# A Nanobody Against the Enamine Deaminase RidA

The target is the bacterial enamine deaminase RidA: MNDSPSRRFLFPDGLAKVPGYTPVVEVRAGRTAYISGQVPTDEVGRLIGASDFEAQARQVFQNLERALRAADMDFSHVVKFGIYLTDMANLTAMRRVRDEFIGAAQPPASTLVQVAALGHPEWLFEVDAVAVAPLDAGA

The starting nanobody, numbered like the target sequentially along the chain shown: QVQLQESGGGLVQPGGSLRLSCAASGFTLGNYPMRWYRQAPGEEREFVAFIIIKGTSTNYADSVKGRFTISRDNGKNTLYLQMNSLKPEDTAVYFCVARLDYDETSWGQGTQVTVSS

The two are predicted to dock like this:
């Protein structure tokens, strides 16, 4: 159970039990980061893993780790993913790669969709996130 | 009782190598992405390396890319940092870090690495 005084994972009666995401993540307090969609490019904007979904997905999650760390956060602070695939045949591979990065932490809330295209025709995968960390003793 | 114990630090000449180990107890290291941080005297802790649970993807601080390699042996509940081509600026106490939950971070006690002639 990854609940805290300021963040709860809720599994309401009357909603289907679906593995891989949490139906409701309630946040009452914290430092919030809104993380722009990460795409499968390196630090100079070059595509990593042309035509290779797993390589692209690993790069996307590596970029998310860098973005989270810039806010002094990690994947355990993510409360919501937005997950965008161009081909749902990659769903199982996406889940495997995602779980390698988030580990044993309770999965966040999630929206997962197949889209007709991403911002570049060779991109197969994009993820955005909202993350919340406890307020540090900034007093 | 969650515990992280670093070892393998020491005094080494510039250009030398060391391999740090971090033994985990009280939790299954294989369930968590893991990190190394370091802290030089009078400075804040600095990110060094990150590894996912399967060990197939890593991130490094720019200052150590190409010289340091993070790895893990989940069967031995142990994290490693291979440090090659060591420089005086790598002198620091090195910590392994597990973020077990939103508000639960476990740090090791640290192991001293000193690079000097």

Every structure and outcome below was computed, by modelling each interface and then judging the model, and none was measured.

Trial 1. The first replacement was phenylalanine 50 to leucine, in the second complementarity-determining loop (CDR2) of the nanobody. The starting design, which served as the baseline, had no settled modelled arrangement on the target, so no contacts could be assigned to Phe50. With leucine the modelled interface deteriorated, and the baseline stayed as it was. The variant had no reliable arrangement either, so the contacts offer no explanation.

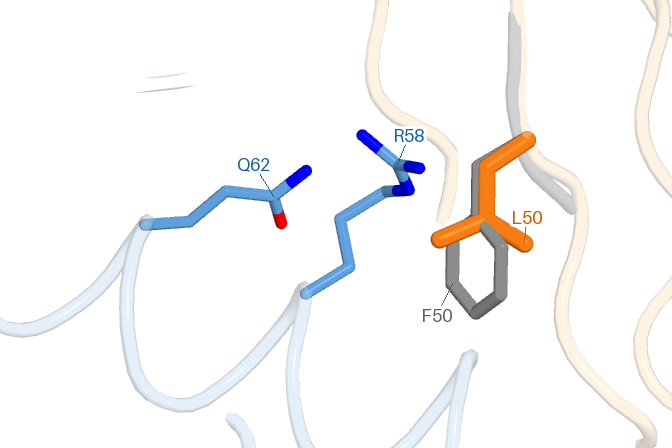
Phenylalanine 50 to leucine, with the old side chain gray, the new one orange and the target's Arg58 and Gln62 blue; the old binder is laid onto the new pose. In every panel, a dashed line is a polar contact in that particular model; only those that persist from model to model count as bonds in the text.

Trial 2. Serine 57 to alanine, also in CDR2, was tried on the same starting design. Serine is small and carries a hydroxyl group; its contacts, like those of Phe50, could not be assigned. The modelled interface improved, and the alanine variant became the baseline. A definite arrangement now appeared, in which Ala57 lay against the target's Gln62 and Phe101. A plausible reason is that a small, nonpolar side chain suits a place beside the ring of Phe101.

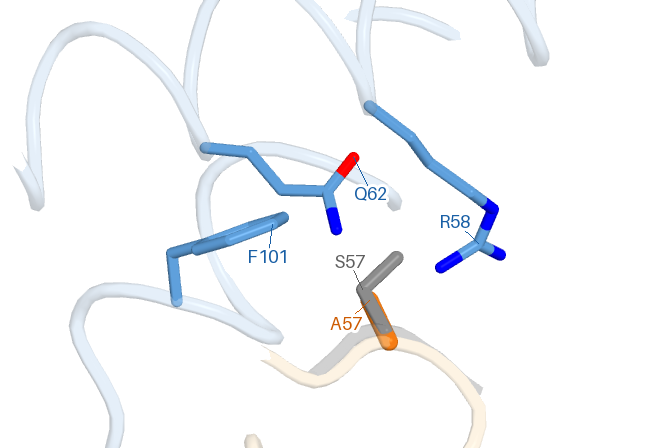
Serine 57 to alanine, near the target's Arg58, Gln62 and Phe101.

Trial 3. The next replacement was isoleucine 52 to tyrosine, again in CDR2. In the baseline, Ile52 rested against the target's Glu100 and Phe101. The modelled interface deteriorated sharply, and the baseline was kept. The model no longer found a dependable arrangement, so tyrosine's own contacts are unknown. Its side chain is much larger than isoleucine's, and it may simply have been too big for this position.

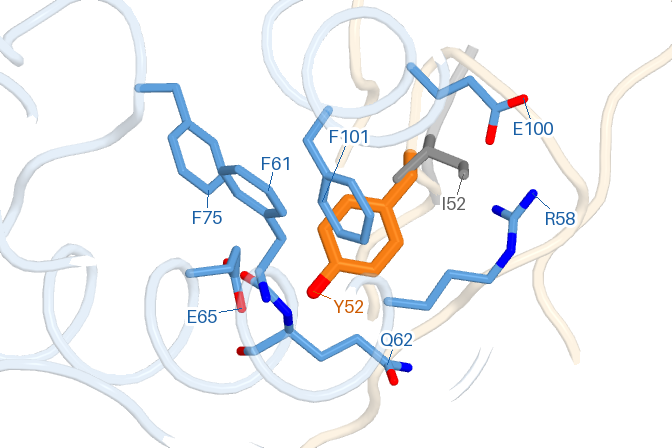
Isoleucine 52 to tyrosine, with the variant laid onto the earlier design's pose, near target residues including Glu65, Glu100 and Phe101.

Trial 4. Threonine 56 to tryptophan tested another CDR2 position. Thr56 had formed a hydrogen bond to the target's Arg58. Here too the modelled interface became much worse, and the baseline did not change. No trustworthy arrangement remained. Tryptophan is far bulkier than threonine and lacks its hydroxyl group, and either difference could have contributed.

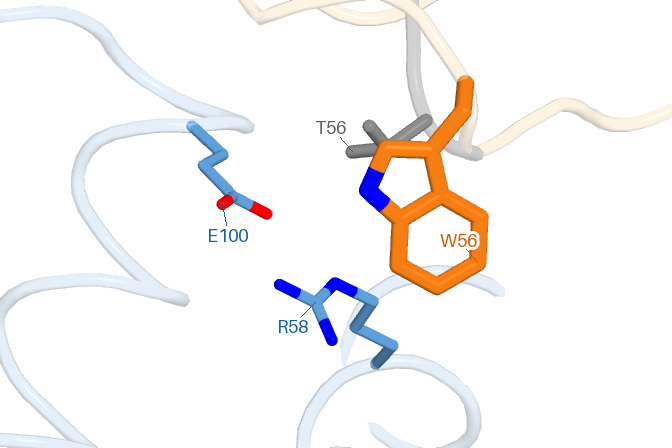
Threonine 56 to tryptophan, near the target's Arg58 and Glu100.

Trial 5. Alanine 57 to glutamine returned to the position changed in trial 2. The baseline's Ala57 lay against the target's Gln62 and Phe101. With glutamine the modelled interface deteriorated severely, so alanine was retained. The variant gave no definite arrangement from which to read contacts. Glutamine is both longer and more polar than alanine, which probably suits a site beside Phe101 less well.

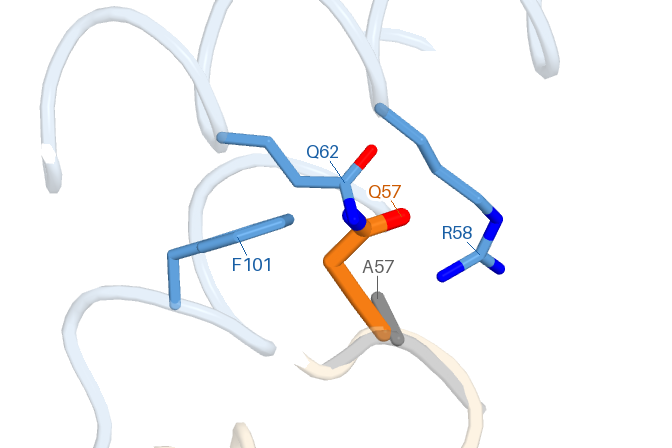
Alanine 57 to glutamine, with the variant laid onto the earlier design's pose, near the target's Arg58, Gln62 and Phe101.

Trial 6. Aspartate 101 to serine moved the work to the third loop, CDR3. Asp101 had only slight contact with the target's Arg7 and Ser76. The modelled interface improved, and the serine variant became the new baseline. Ser101 kept a marginal contact with Ser76 and lost the one with Arg7. These contacts do not explain the gain: giving up a negative charge near an arginine would, if anything, be expected to cost something.

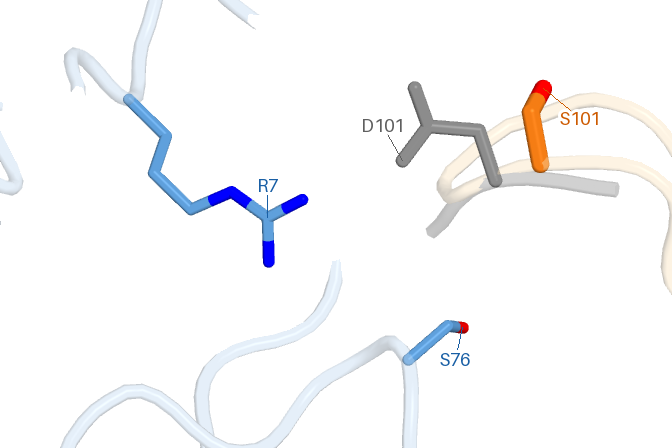
Aspartate 101 to serine, near the target's Arg7 and Ser76.

Trial 7. Proline 33 to alanine was a replacement in the first loop, CDR1. Pro33 made a light contact with the target's Phe101. The modelled interface deteriorated, and proline stayed in the baseline. Ala33 had no steady contact with the target. Elsewhere, the binder's Thr56 exchanged its hydrogen bond to Arg58 for one to Glu100, and the binder's Arg99 came to lie against His77. The loss of proline's larger nonpolar surface beside Phe101 may account for part of the result.

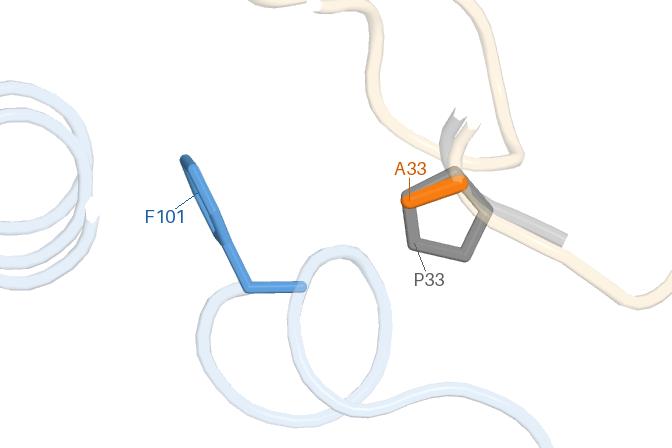
Proline 33 to alanine, near the target's Phe101.

Trial 8. Alanine 57 to glutamine was tried again, this time on a baseline carrying Ser101. Ala57 still touched the target's Gln62 and Phe101. The modelled interface deteriorated as severely as before, and the baseline stood. Once more no clear arrangement emerged. The change at position 101 had not made room for glutamine's length and polarity, which remain the likely difficulty.

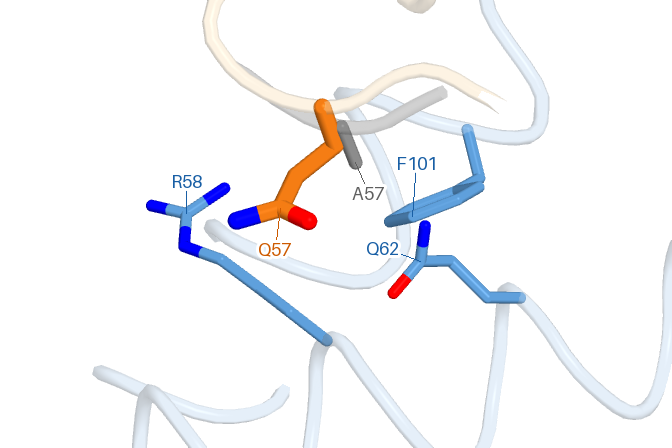
Alanine 57 to glutamine in the Ser101 background, near the target's Arg58, Gln62 and Phe101.

Trial 9. Phenylalanine 50 to tryptophan exchanged one aromatic side chain for a larger one. Phe50 now had assignable contacts, with the target's Glu65 and Phe101. The modelled interface deteriorated, and phenylalanine was kept. Trp50 touched the same two residues. The binder's Arg35 gained a salt bridge with Asp74, while its Thr56 lost the hydrogen bond to Arg58. Tryptophan's extra bulk may have disturbed the surroundings, though the contacts explain the outcome only in part.

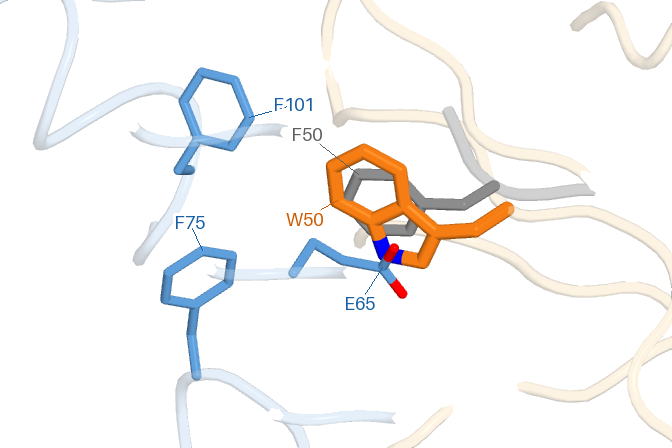
Phenylalanine 50 to tryptophan, near the target's Glu65, Phe75 and Phe101.

Trial 10. Phenylalanine 50 to methionine put a flexible, nonaromatic side chain at the same place, where Phe50 touched the target's Glu65 and Phe101. The modelled interface became far worse, leaving the baseline unchanged. The model gave no arrangement that could be trusted. Methionine is nonpolar too, so what it lacks is the aromatic ring, which may matter next to Phe101.

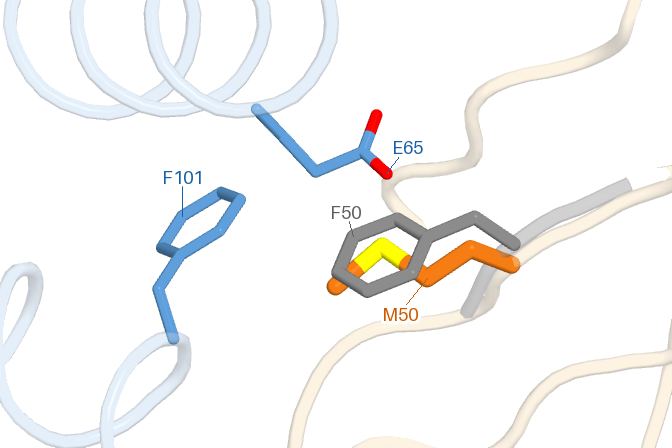
Phenylalanine 50 to methionine, near the target's Glu65 and Phe101.

Trial 11. Tyrosine 102 to aspartate changed a CDR3 residue with broad contacts: Tyr102 lay against the target's Ser4, Arg7, His77, Ala133 and Pro134. The modelled interface deteriorated, and tyrosine was kept. Asp102 touched only Arg7, with which it formed a salt bridge. The binder's Arg99 gained a hydrogen bond to Ser76, but its Arg35 lost a salt bridge with Glu65. The new charge pairing apparently did not make up for the loss of the aromatic ring.

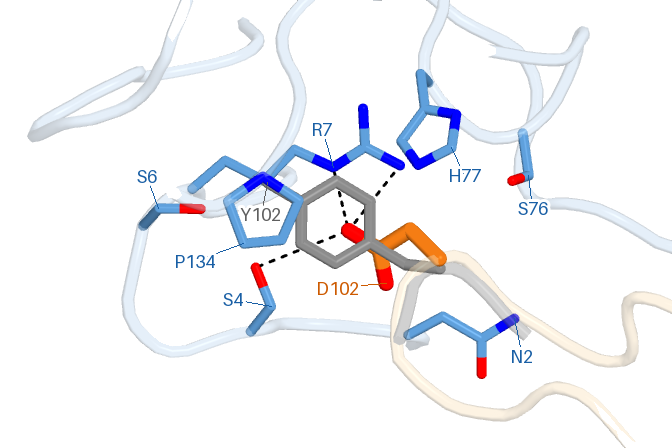
Tyrosine 102 to aspartate, near target residues including Ser4, Arg7, His77 and Pro134.

Trial 12. Phenylalanine 50 to leucine repeated the replacement of trial 1, now on a baseline with Ala57 and Ser101. Phe50 still touched the target's Glu65 and Phe101. This time the modelled interface deteriorated greatly, and the baseline remained. No firm arrangement was found. Leucine, like methionine, is nonpolar but has no ring, which again points to aromaticity as the likely requirement.

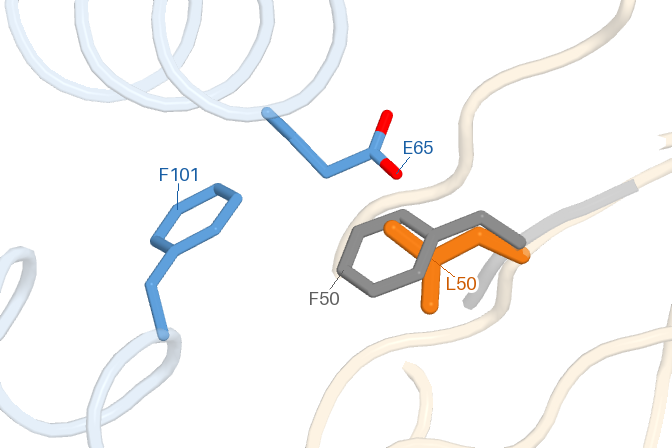
Phenylalanine 50 to leucine in the later background, near the target's Glu65 and Phe101.

Trial 13. Arginine 99 to lysine, in CDR3, kept a positive charge in place. Arg99 lay against the target's Asp74 and formed a salt bridge with it. The modelled interface was essentially unchanged, and the replacement was not carried forward. Lys99 retained the salt bridge and added a hydrogen bond to Ser76, while the binder's Arg35 lost its salt bridge with Glu65. The preserved charge opposite Asp74 probably explains why so little changed.

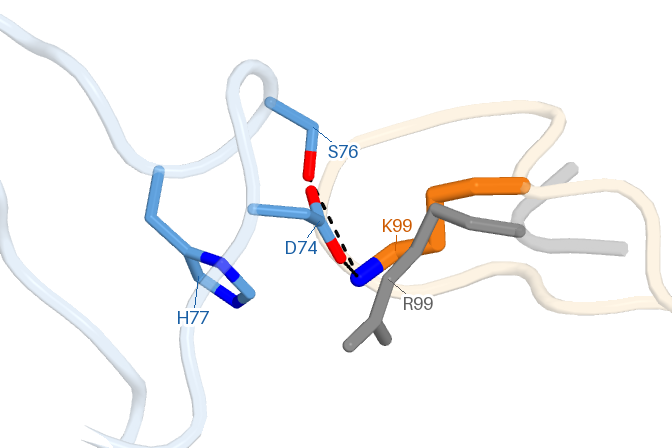
Arginine 99 to lysine, near the target's Asp74, Ser76 and His77.

Trial 14. Proline 33 to lysine placed a long, charged side chain in CDR1, where Pro33 made its light contact with the target's Phe101. The modelled interface deteriorated strongly, and proline was kept. No usable arrangement resulted. A positive charge is probably a poor substitute for a compact nonpolar surface near Phe101.

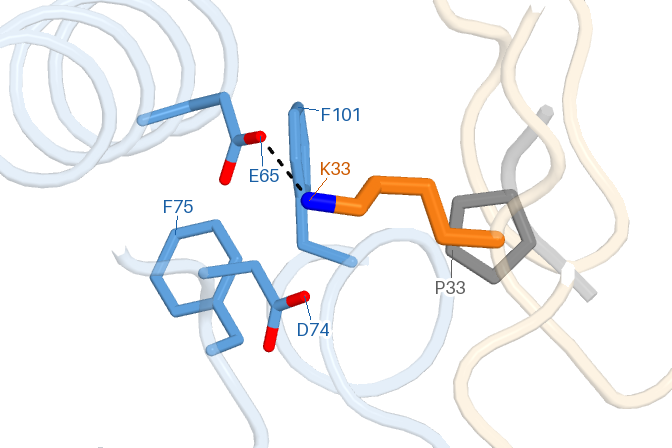
Proline 33 to lysine, near the target's Glu65, Asp74, Phe75 and Phe101.

Trial 15. Tyrosine 102 to histidine exchanged one ring for a smaller one. Tyr102 touched the target's Ser4, Arg7, His77, Ala133 and Pro134. The modelled interface neither improved nor deteriorated appreciably, and tyrosine stayed in the baseline. His102 lay against Arg7 and Ser76 only. The binder's Arg35 shifted from its salt bridge with Glu65 to contact with Asp74, and its Asn59 came to touch Glu65. Keeping an aromatic ring may have offset the narrower contact.

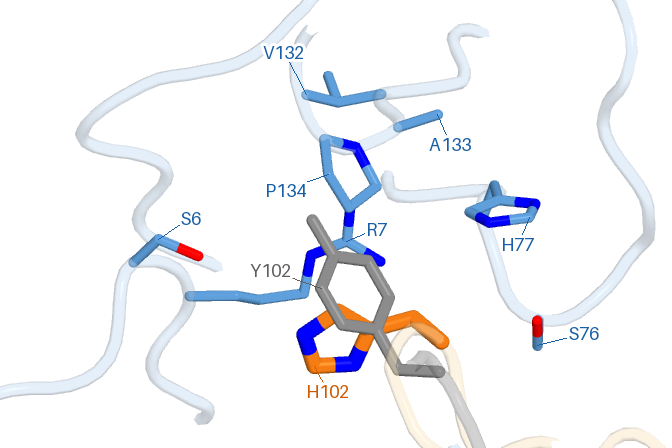
Tyrosine 102 to histidine, near target residues including Arg7, Ser76, His77 and Pro134.

Trial 16. Isoleucine 52 to asparagine put a polar side chain in CDR2, where Ile52 rested against the target's Glu100 and Phe101. The modelled interface improved greatly, and the asparagine variant became the baseline. Asn52 touched the same two residues. The binder's Thr56 gained contact with Arg58 and a hydrogen bond to Glu100. Against that, Lys54 lost its salt bridge with Glu100, Ile53 lost contact with Gly103, and Arg35 came near the like-charged Arg69. A compact polar side chain may suit the neighborhood of Glu100 better, but the contacts do not account for so large a gain.

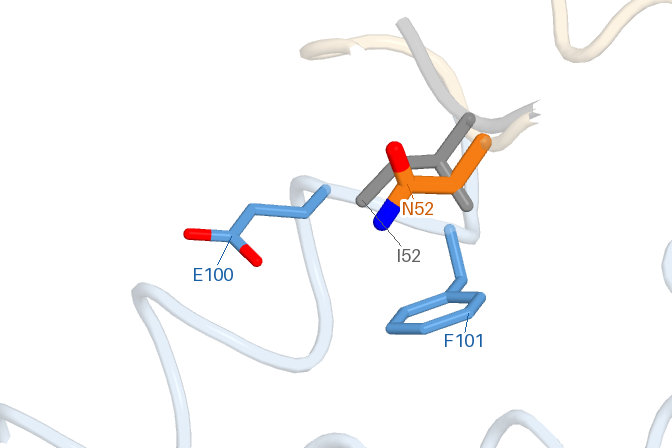
Isoleucine 52 to asparagine, near the target's Glu100 and Phe101.

The best design overall was therefore the one from trial 16, which carries Asn52, Ala57 and Ser101. Its modelled interface was well defined and far better than that of the start.

The final nanobody: QVQLQESGGGLVQPGGSLRLSCAASGFTLGNYPMRWYRQAPGEEREFVAFINIKGTATNYADSVKGRFTISRDNGKNTLYLQMNSLKPEDTAVYFCVARLSYDETSWGQGTQVTVSS

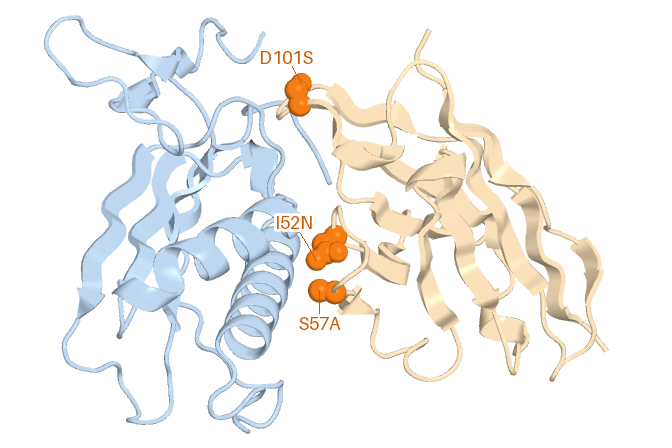
The whole final complex, with the target pale blue, the binder pale orange and the side chains that differ from the start shown as orange spheres.

What this target wants from a binder, as far as the predictions show, is a CDR2 fitted closely around Phe101, Glu100 and Gln62, with support from CDR3. Position 50 favored phenylalanine: leucine and methionine lacked the ring, and tryptophan was larger, and all did worse. Position 57 favored small, nonpolar alanine over serine and, more strongly, over glutamine. Position 52 favored compact, polar asparagine over isoleucine, while bulky tyrosine fared badly. At position 56, threonine could hydrogen-bond to both Arg58 and Glu100, and tryptophan was the only alternative tried. Beside it, Asn59 hydrogen-bonded to Gln62, Glu65 and Arg66, but was never varied.

In CDR3, a positive charge at position 99 suited Asp74, whether from arginine or lysine. An aromatic ring at position 102 suited the surface around Arg7, and aspartate there did worse despite its salt bridge. Serine was favored over aspartate at position 101, for reasons the contacts leave open. In CDR1, proline 33 was favored over alanine and lysine.

The predictions advise against extra bulk at positions 52, 56 and 57, loss of the ring at 50 or 102, and a charged side chain at 33. They also caution against counting contacts alone, since the largest gain came from a side chain that touched the same target residues as the one it replaced.